Binding a Charged Site on the Phosphohistidine Phosphatase SixA

A charged protein surface is already well solvated, and a binder must replace the water it displaces with suitable partners. This was the problem posed by SixA, a phosphohistidine phosphatase from Ignavibacteria, whose site mixed basic and acidic side chains with polar loops.

The target sequence was: MLNIYLIRHGDAEKSSEKKDFDRELTPHGKTVTHDAVLYWKRLIKSLDYIITSPYKRAFQTAEIMAAAFGLKNEIITDKKLSPGSRVDDIIEIVKSYNSNNIALVGHQPDMGEHISSLISASEVMVEFKKSSIAKISFGNRVRHGKGNLEFLIPAEIFIK

The starting design, a minibinder of 91 residues, was: SNLYKDPTTFQGKLYNLLLAQRDKLKKGNGEARSVIHDVADDVAEAEPKDFKKIVDDAAADATKQGDPILAKIFKNTSDGFFAAYPEEASQ

Here is the predicted structure of the unmutated complex.
Amino acid sequence: MLNIYLIRHGDAEKSSEKKDFDRELTPHGKTVTHDAVLYWKRLIKSLDYIITSPYKRAFQTAEIMAAAFGLKNEIITDKKLSPGSRVDDIIEIVKSYNSNNIALVGHQPDMGEHISSLISASEVMVEFKKSSIAKISFGNRVRHGKGNLEFLIPAEIFIK
Amino acid sequence: SNLYKDPTTFQGKLYNLLLAQRDKLKKGNGEARSVIHDVADDVAEAEPKDFKKIVDDAAADATKQGDPILAKIFKNTSDGFFAAYPEEASQ
């Protein structure tokens, strides 16, 4: 069983002198992401890779997850997860790894579009909030419309 | 024409309008599309009294980032939307 976990980065700085690439998670985004990851650990039995958009807010989200799963210093960046990511980019990334449990950290609307394309031949409207995770499973390889959505966990319960 | 939120609510109207602007951008313009989506989600999580500030701050940030097209999208959205709903905008 091949499992992919699609993650949207946490809440990030809205107004900044930094370039968009360098915008960081807010203290709120860090807290909500940390709390969400503790619940994810109860559902994710094993995780082999965490692969992230190189955008700072996505990388920081991956760092929080990696710390919880014992994957510190093993985070992989891939430009294919940057804003504008397409589902064929997801398929290409997953094919590059001989692994059954891969987490991918990226952005909206991309991640909602990836979920839709992986689980359905037709467009499905997917609300995918900051610090959320979706688990999609496949028999032996990632393919369009052949994924089973096992869970989608919004972080809303951690936001006042 | 997708409906992402309840179009009868003030919040849903603004959310749907922002995502309509996102949908007009080419998919190759991923950074701008991501920013618009993030602003829409901020509106979805905010109180109505903060909606105008959220969109206006996004316009100002787009200007600082050197994206005048995105800045114009946010400014026109704010000006048009809040003029169209003056009673709700005064909350």

All structures and binding effects here were computed, and experiments might show otherwise. A script chose the changes, each made in the binder and on the best design so far.

1. In K5P+R22N+R33E+D42E, every replaced residue had touched the target. Binder Lys5 had paired with target Glu127, Arg33 with target Glu113, and Asp42 with target Lys14 and Lys130, while both arginines had rested on target Pro109. Judged against the starting design, the variant's predicted hold was far looser. Binder Pro5 and Asn22 made no lasting contact, Glu33 lay near target Asp110, and Glu42 kept only the bridge to target Lys14. Lost ion pairs and packing may have contributed, but no single change could be blamed.

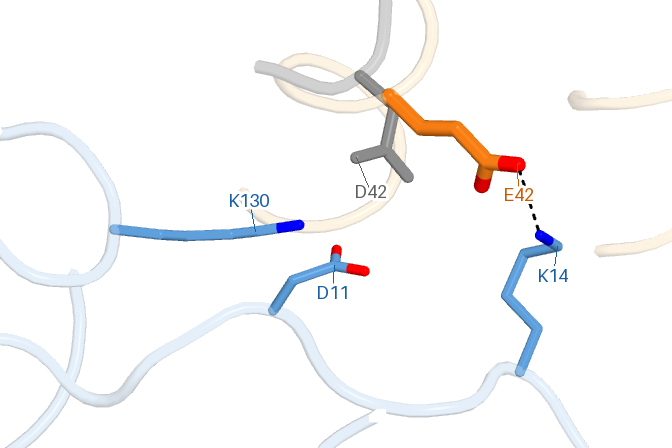
D42E is shown with the old side chain gray, the new one orange, and target Asp11, Lys14 and Lys130 blue. Only one of the repeated predictions is pictured each time, with dashes for its possible hydrogen bonds; a bond that most other predictions lack is treated as absent in the text.

2. K5A+G28D replaced the lysine paired with target Glu127 and a loop glycine that grazed target Arg86. Predicted binding was about steady, and the starting design was retained. Binder Ala5 lost the salt bridge, and Asp28 only brushed target Arg86, which suggested that the bridge from position 5 was worth little.

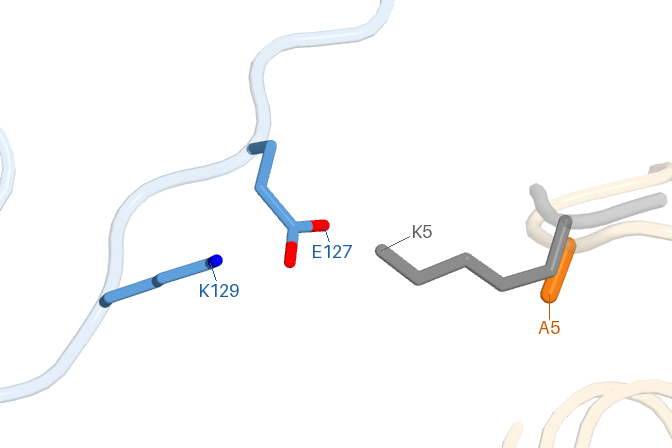
K5A is shown beside target Glu127 and Lys129.

3. D41E+D61R altered an aspartate in helix 2, paired with target Arg8, and one in helix 3 that skimmed target Lys14, Ser15 and Ser16. The predicted affinity rose, and both changes were carried forward. Binder Glu41 kept its bridge, while Arg61 settled against target Lys14 and Ser16. Longer side chains probably reached the target more easily, although the two contributions were not separated.

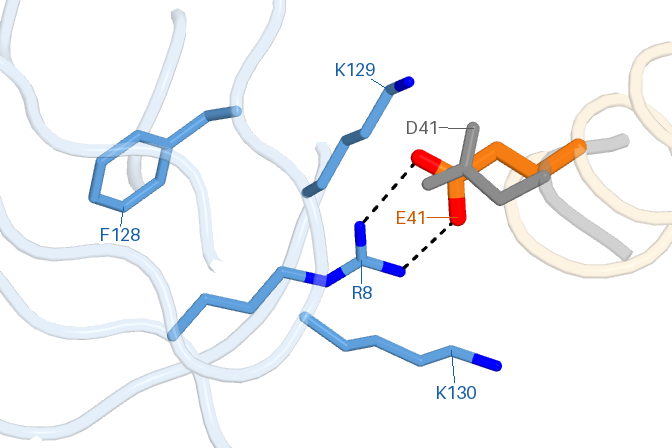
D41E is shown with target Arg8, Phe128, Lys129 and Lys130.

4. R33F+V35P+D38K+E41Y fell entirely in helix 2. Binder Arg33 had met target Pro109 and Glu113, Val35 had grazed target Asp20, and Asp38 and Glu41 had both paired with target Arg8. In the model, the binder appeared to bind far less tightly. It could not be placed reliably, so its contacts were unknown. Proline may have disrupted the helix, and the target arginine would have lost its acidic partners.

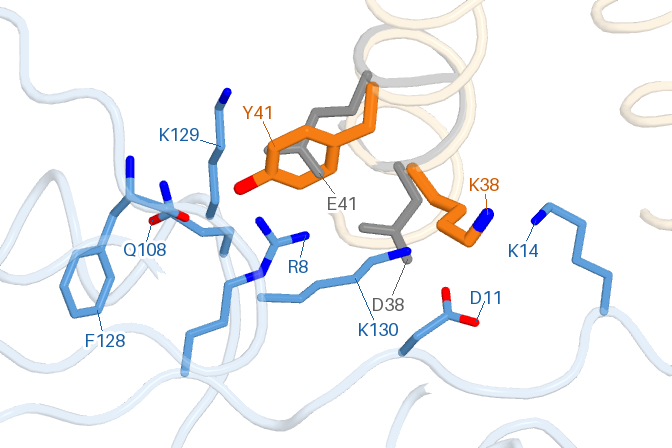
E41Y+D38K is shown near target Arg8, Asp11, Lys14 and Lys130, with the variant laid onto the earlier design's pose.

5. Before G28E+V35I+D57G+Q65E, binder Gly28 and Asp57 had no stable contacts, Val35 lay at the edge of target Asp20, and Gln65 hydrogen-bonded to the backbone of target Ser16 and Lys18. Introducing these changes gave tighter predicted binding, and all four were kept. Binder Glu28 paired with target Arg86, Ile35 packed against target Asp20, Gly57 brushed target Ser16, and Glu65 rested on target Lys19. Binder Asp38 also gained a bridge to target Arg23. Better charge matching and closer packing were both plausible causes.

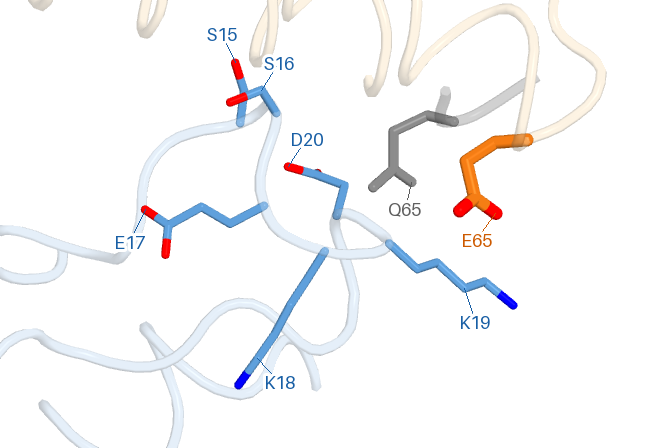
Q65E is shown against the target loop from Ser15 to Asp20.

6. K5R+I35M+V39A+E41F involved binder Lys5, paired with target Glu127; Ile35, against target Asp20; Val39, just reaching target Ser15; and Glu41, now bridging target Arg8 and Lys130. Compared with the best design so far, the computed hold was much looser. No dependable arrangement of the complex emerged. A phenyl ring cannot replace a carboxylate between two cations, so E41F was a reasonable, though unproven, suspect.

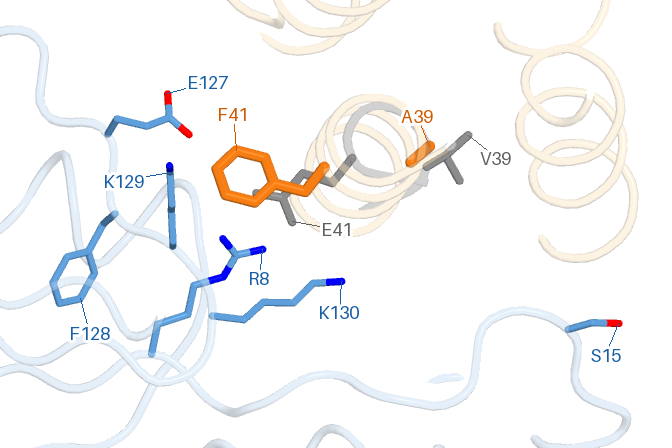
E41F+V39A is shown with target Arg8, Ser15, Glu127 and Lys130.

7. H37Q+E41D replaced a histidine lying on target Gln108 and Pro109 and shortened the acid between target Arg8 and Lys130. Modelled binding was essentially steady, and neither change was adopted. Binder Gln37 retained only target Gln108, and Asp41 only target Arg8, while binder Asp38 gained a bridge to target Arg57. Either acid seemed acceptable at position 41, hinting that D61R had mattered in trial 3.

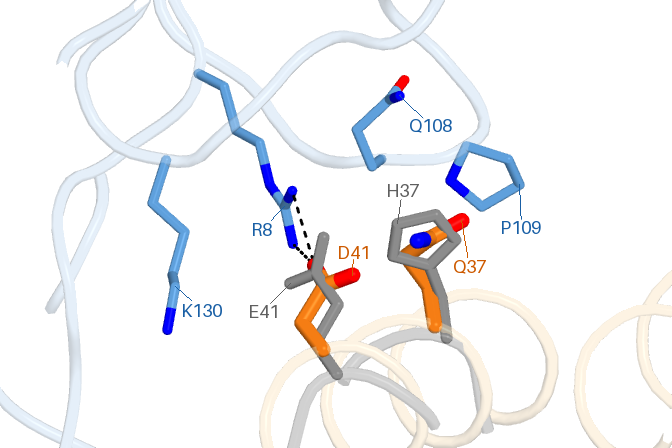
H37Q+E41D is shown with target Arg8, Gln108, Pro109 and Lys130.

8. K27A+V39A+E41F+A58G included binder Lys27, a loop residue that paired with target Asp110 and Glu113, lay along target Arg86 and bonded to the backbone of target Ser85. Binder Glu41 had bridged target Arg8 and Lys130, while Val39 and Ala58 had skimmed the target's Ser15 region. The predicted affinity fell sharply. The binder shifted, Ala27 scarcely reached the target, Phe41 lay against target Glu127, and Ala39 and Gly58 had no lasting partners. Losing ion pairs in two separate regions probably unseated it.

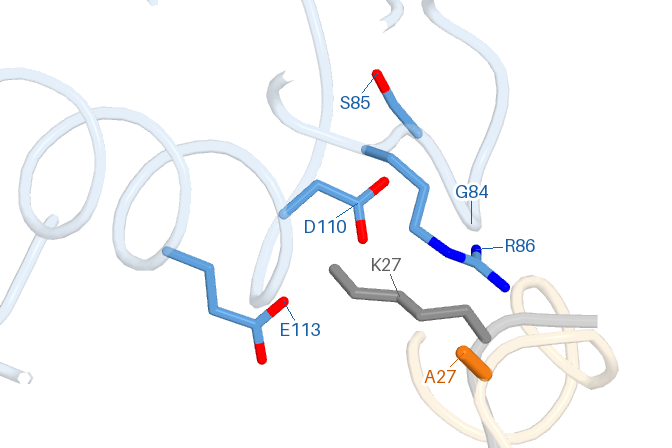
K27A is shown with target Gly84, Ser85, Arg86, Asp110 and Glu113.

9. K5I+I35R+D42Y+R61V replaced, in order, the partners of target Glu127, Asp20 and Lys14, and an arginine bonded to the backbone of target Ser16 and Glu17. The binder was predicted to bind much less tightly. It again moved on the target. Binder Arg35 paired with target Asp20 but approached target Arg23, Ile5 and Tyr42 made no salt bridges, and Val61 merely touched target Ser16. The new ion pair apparently could not repay the lost polar contacts.

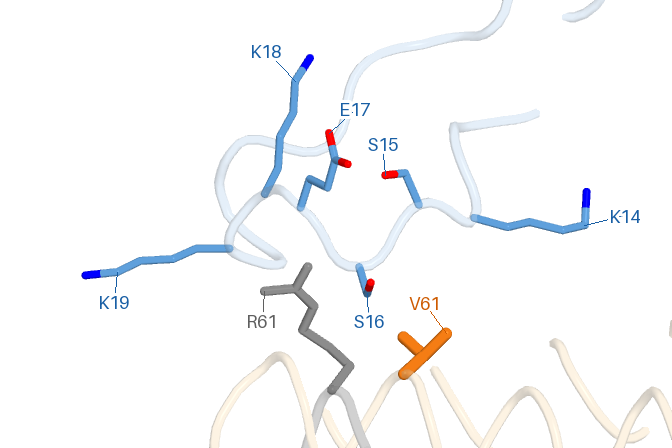
R61V is shown against the target loop from Lys14 to Lys19.

10. I35K+E65W exchanged the residues resting on target Asp20 and Lys19, respectively. Introducing the pair gave looser computed binding. Binder Trp65 spread over the target loop and bonded to its backbone, but Lys35 touched target Asp20 without forming a salt bridge, and binder Asp38 lost its bridge to target Arg23. As in trial 9, a cation at position 35 may have suited this basic neighborhood poorly.

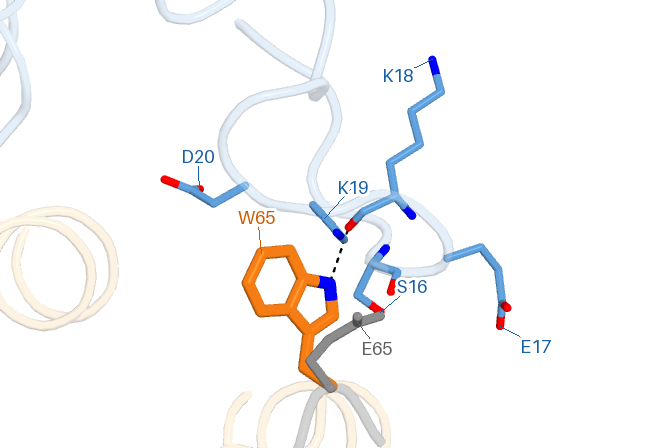
E65W is shown with target Ser16 through Asp20, with the old binder laid onto the new pose.

11. R33E+D42E reversed the charge paired with target Glu113 and lengthened the acid paired with target Lys14. The predicted hold was neither clearly firmer nor looser, and the best design so far stood. Binder Glu33 still lay on target Pro109, despite the nearby acids, and Glu42 traded its salt bridge for hydrogen bonds to target Ser15. This tolerance pointed toward K5P or R22N in trial 1, although the surrounding design had since changed.

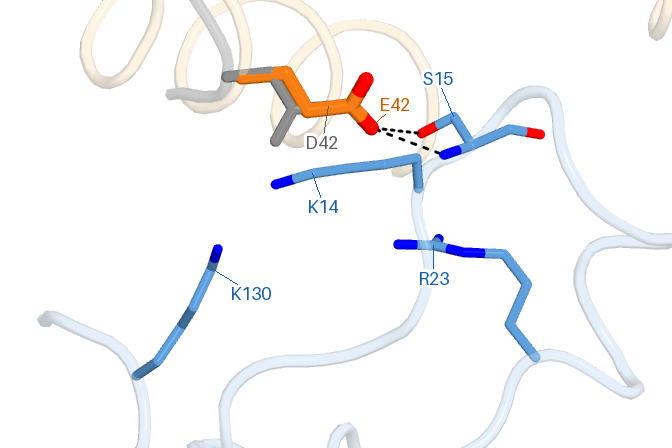
D42E is shown with target Lys14, Ser15, Arg23 and Lys130.

12. A58V enlarged a helix 3 residue in glancing contact with target Ser15 and Ser16. Predicted binding was higher, and the change was carried forward. Valine touched those serines just as lightly, so its own contacts did not explain the gain. Elsewhere, binder Arg33 gained a bridge to target Asp110, and binder Asp38 and Glu45 no longer lay close to target acids, perhaps reflecting a small adjustment in seating.

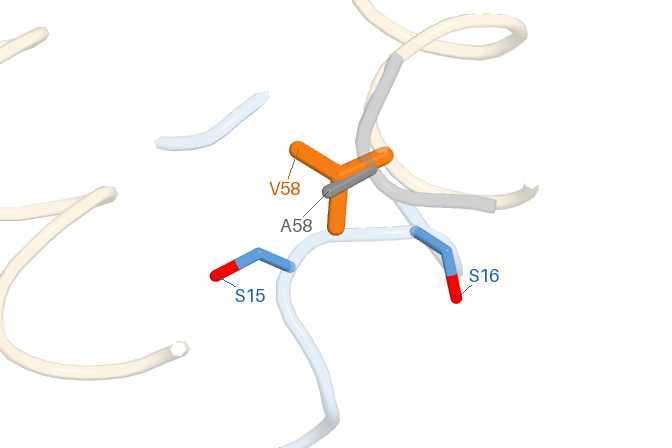
A58V is shown beside target Ser15 and Ser16.

13. E31V+V58L enlarged that valine and replaced binder Glu31, which lay against target Asp20 and hydrogen-bonded to target Tyr55. The modelled affinity fell. Binder Leu58 packed against target Ser15 and Ser16, but Val31 made only faint contact, and binder Lys27 and Arg33 lost their bridges to target Asp110. The glutamate's contacts may have outweighed its repulsion by the neighboring acid, or leucine may have been too large.

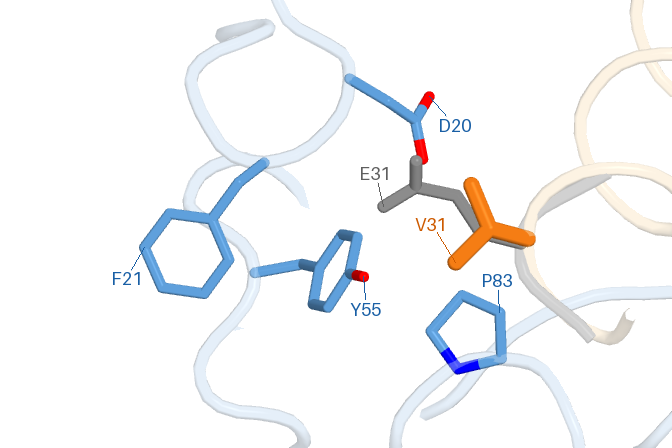
E31V is shown with target Asp20, Phe21, Tyr55 and Pro83.

14. D38Y+E41D altered both acids paired with target Arg8, of which Asp38 also reached target Arg23 and Glu41 target Lys130. In the prediction, the binder appeared to bind about as tightly, and the changes were not kept. Binder Tyr38 fitted against target His9, Ala12, Arg23 and Lys130, hydrogen-bonding to target Asp11 and the Ala12 backbone. These contacts plausibly made up for the lost charge, while binder Asp41 still engaged target Arg8.

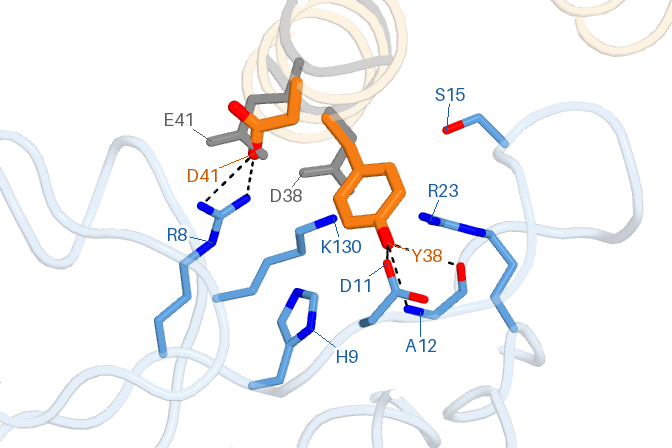
D38Y+E41D is shown with target Arg8, His9, Asp11, Ala12, Arg23 and Lys130.

15. K27E+V39L reversed the charge between target Asp110 and Glu113 and enlarged the valine that grazed target Ser15. Introducing them gave far looser predicted binding. Binder Glu27 paired with target Arg86 but faced target Glu113, and Leu39 found no stable partner. Charge reversal was the likelier cause, consistent with trial 8, although both trials also changed binder Val39.

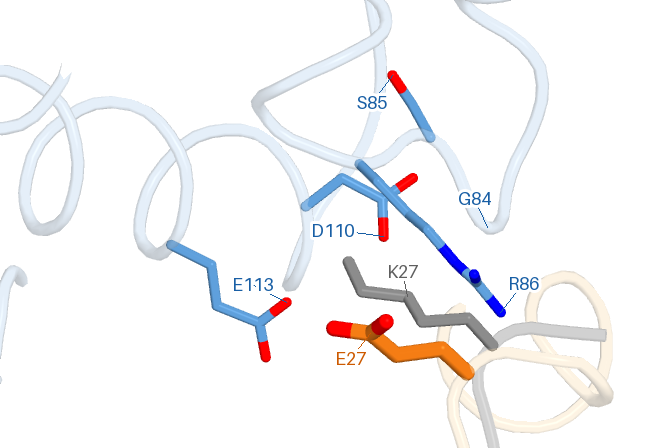
K27E is shown with target Gly84, Ser85, Arg86, Asp110 and Glu113.

16. K26P+H37Q+E41D+R61Q repeated the changes of trial 7 and also replaced binder Lys26, which had no regular contact, and Arg61, bonded to the backbone of target Ser16 and Glu17. Against the best design so far, the expected hold was looser. Binder Gln61 kept the packing but lost those hydrogen bonds. Binder Pro26 stayed clear of the target, yet its neighbor Lys27 lost contacts with target Ser85, Arg86 and Asp110. Since the other pair had been tolerated earlier, a distorted loop or the missing arginine probably accounted for the decline.

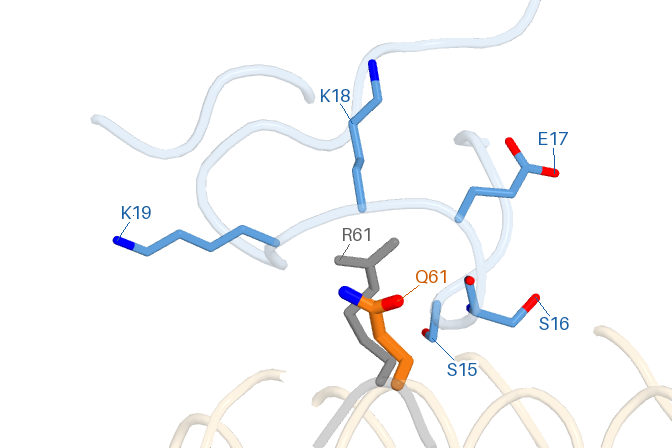
R61Q is shown against the target loop from Ser15 to Lys19.

17. E31I+V58S replaced the glutamate bonded to target Tyr55 and the valine beside target Ser15 and Ser16. Computed binding was lower. Binder Ser58 hydrogen-bonded to target Ser15, but Ile31 hardly met the target, and binder Lys27 lost contacts with target Ser85 and Arg86. Together with trial 13, this suggested that branched hydrocarbons substituted poorly for Glu31, though position 58 changed both times.

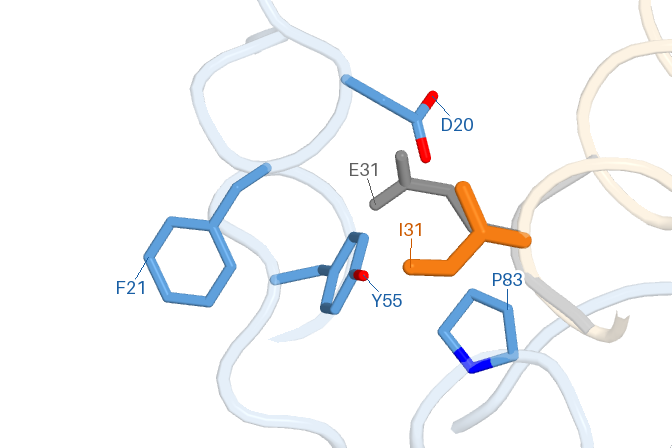
E31I is shown with target Asp20, Phe21, Tyr55 and Pro83.

The best design overall came from trial 12 and carried G28E+V35I+D41E+D57G+A58V+D61R+Q65E. Its predicted binding was far stronger than that of the starting design, and its interface was modelled with confidence.

Its sequence was: SNLYKDPTTFQGKLYNLLLAQRDKLKKENGEARSIIHDVAEDVAEAEPKDFKKIVDGVAARATKEGDPILAKIFKNTSDGFFAAYPEEASQ

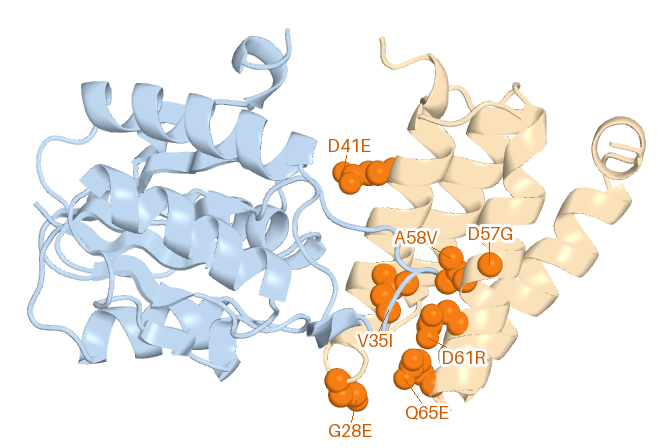
The final complex is shown with the target pale blue, the binder pale orange, and side chains differing from the start as orange spheres.

The predictions favored a binder that matched this target's charges patch by patch. In the binder's loop, that meant Lys27 toward target Asp110 and Glu113, and Glu28 toward target Arg86. Along helix 2, they favored Glu31 for target Tyr55, isoleucine at 35, either acid at 41 for target Arg8, and an acid at 42 beside target Lys14. Position 38 accepted aspartate or tyrosine when 41 remained acidic. Binder Arg22, Arg33 and His37 covered target Pro109, the last two tolerating substitution. On helix 3, the preference was for Arg61 to bond with the target loop's backbone, and for valine at 58, the only gain traced to a single change.

The predictions disfavored variants that removed binder Lys27 or Arg61, replaced Val39, or introduced an aromatic ring at 41, a cation at 35, a branched hydrocarbon at 31, or proline in or beside the binding segments. Each of these came with other changes, so the cautions were inferences from recurring patterns.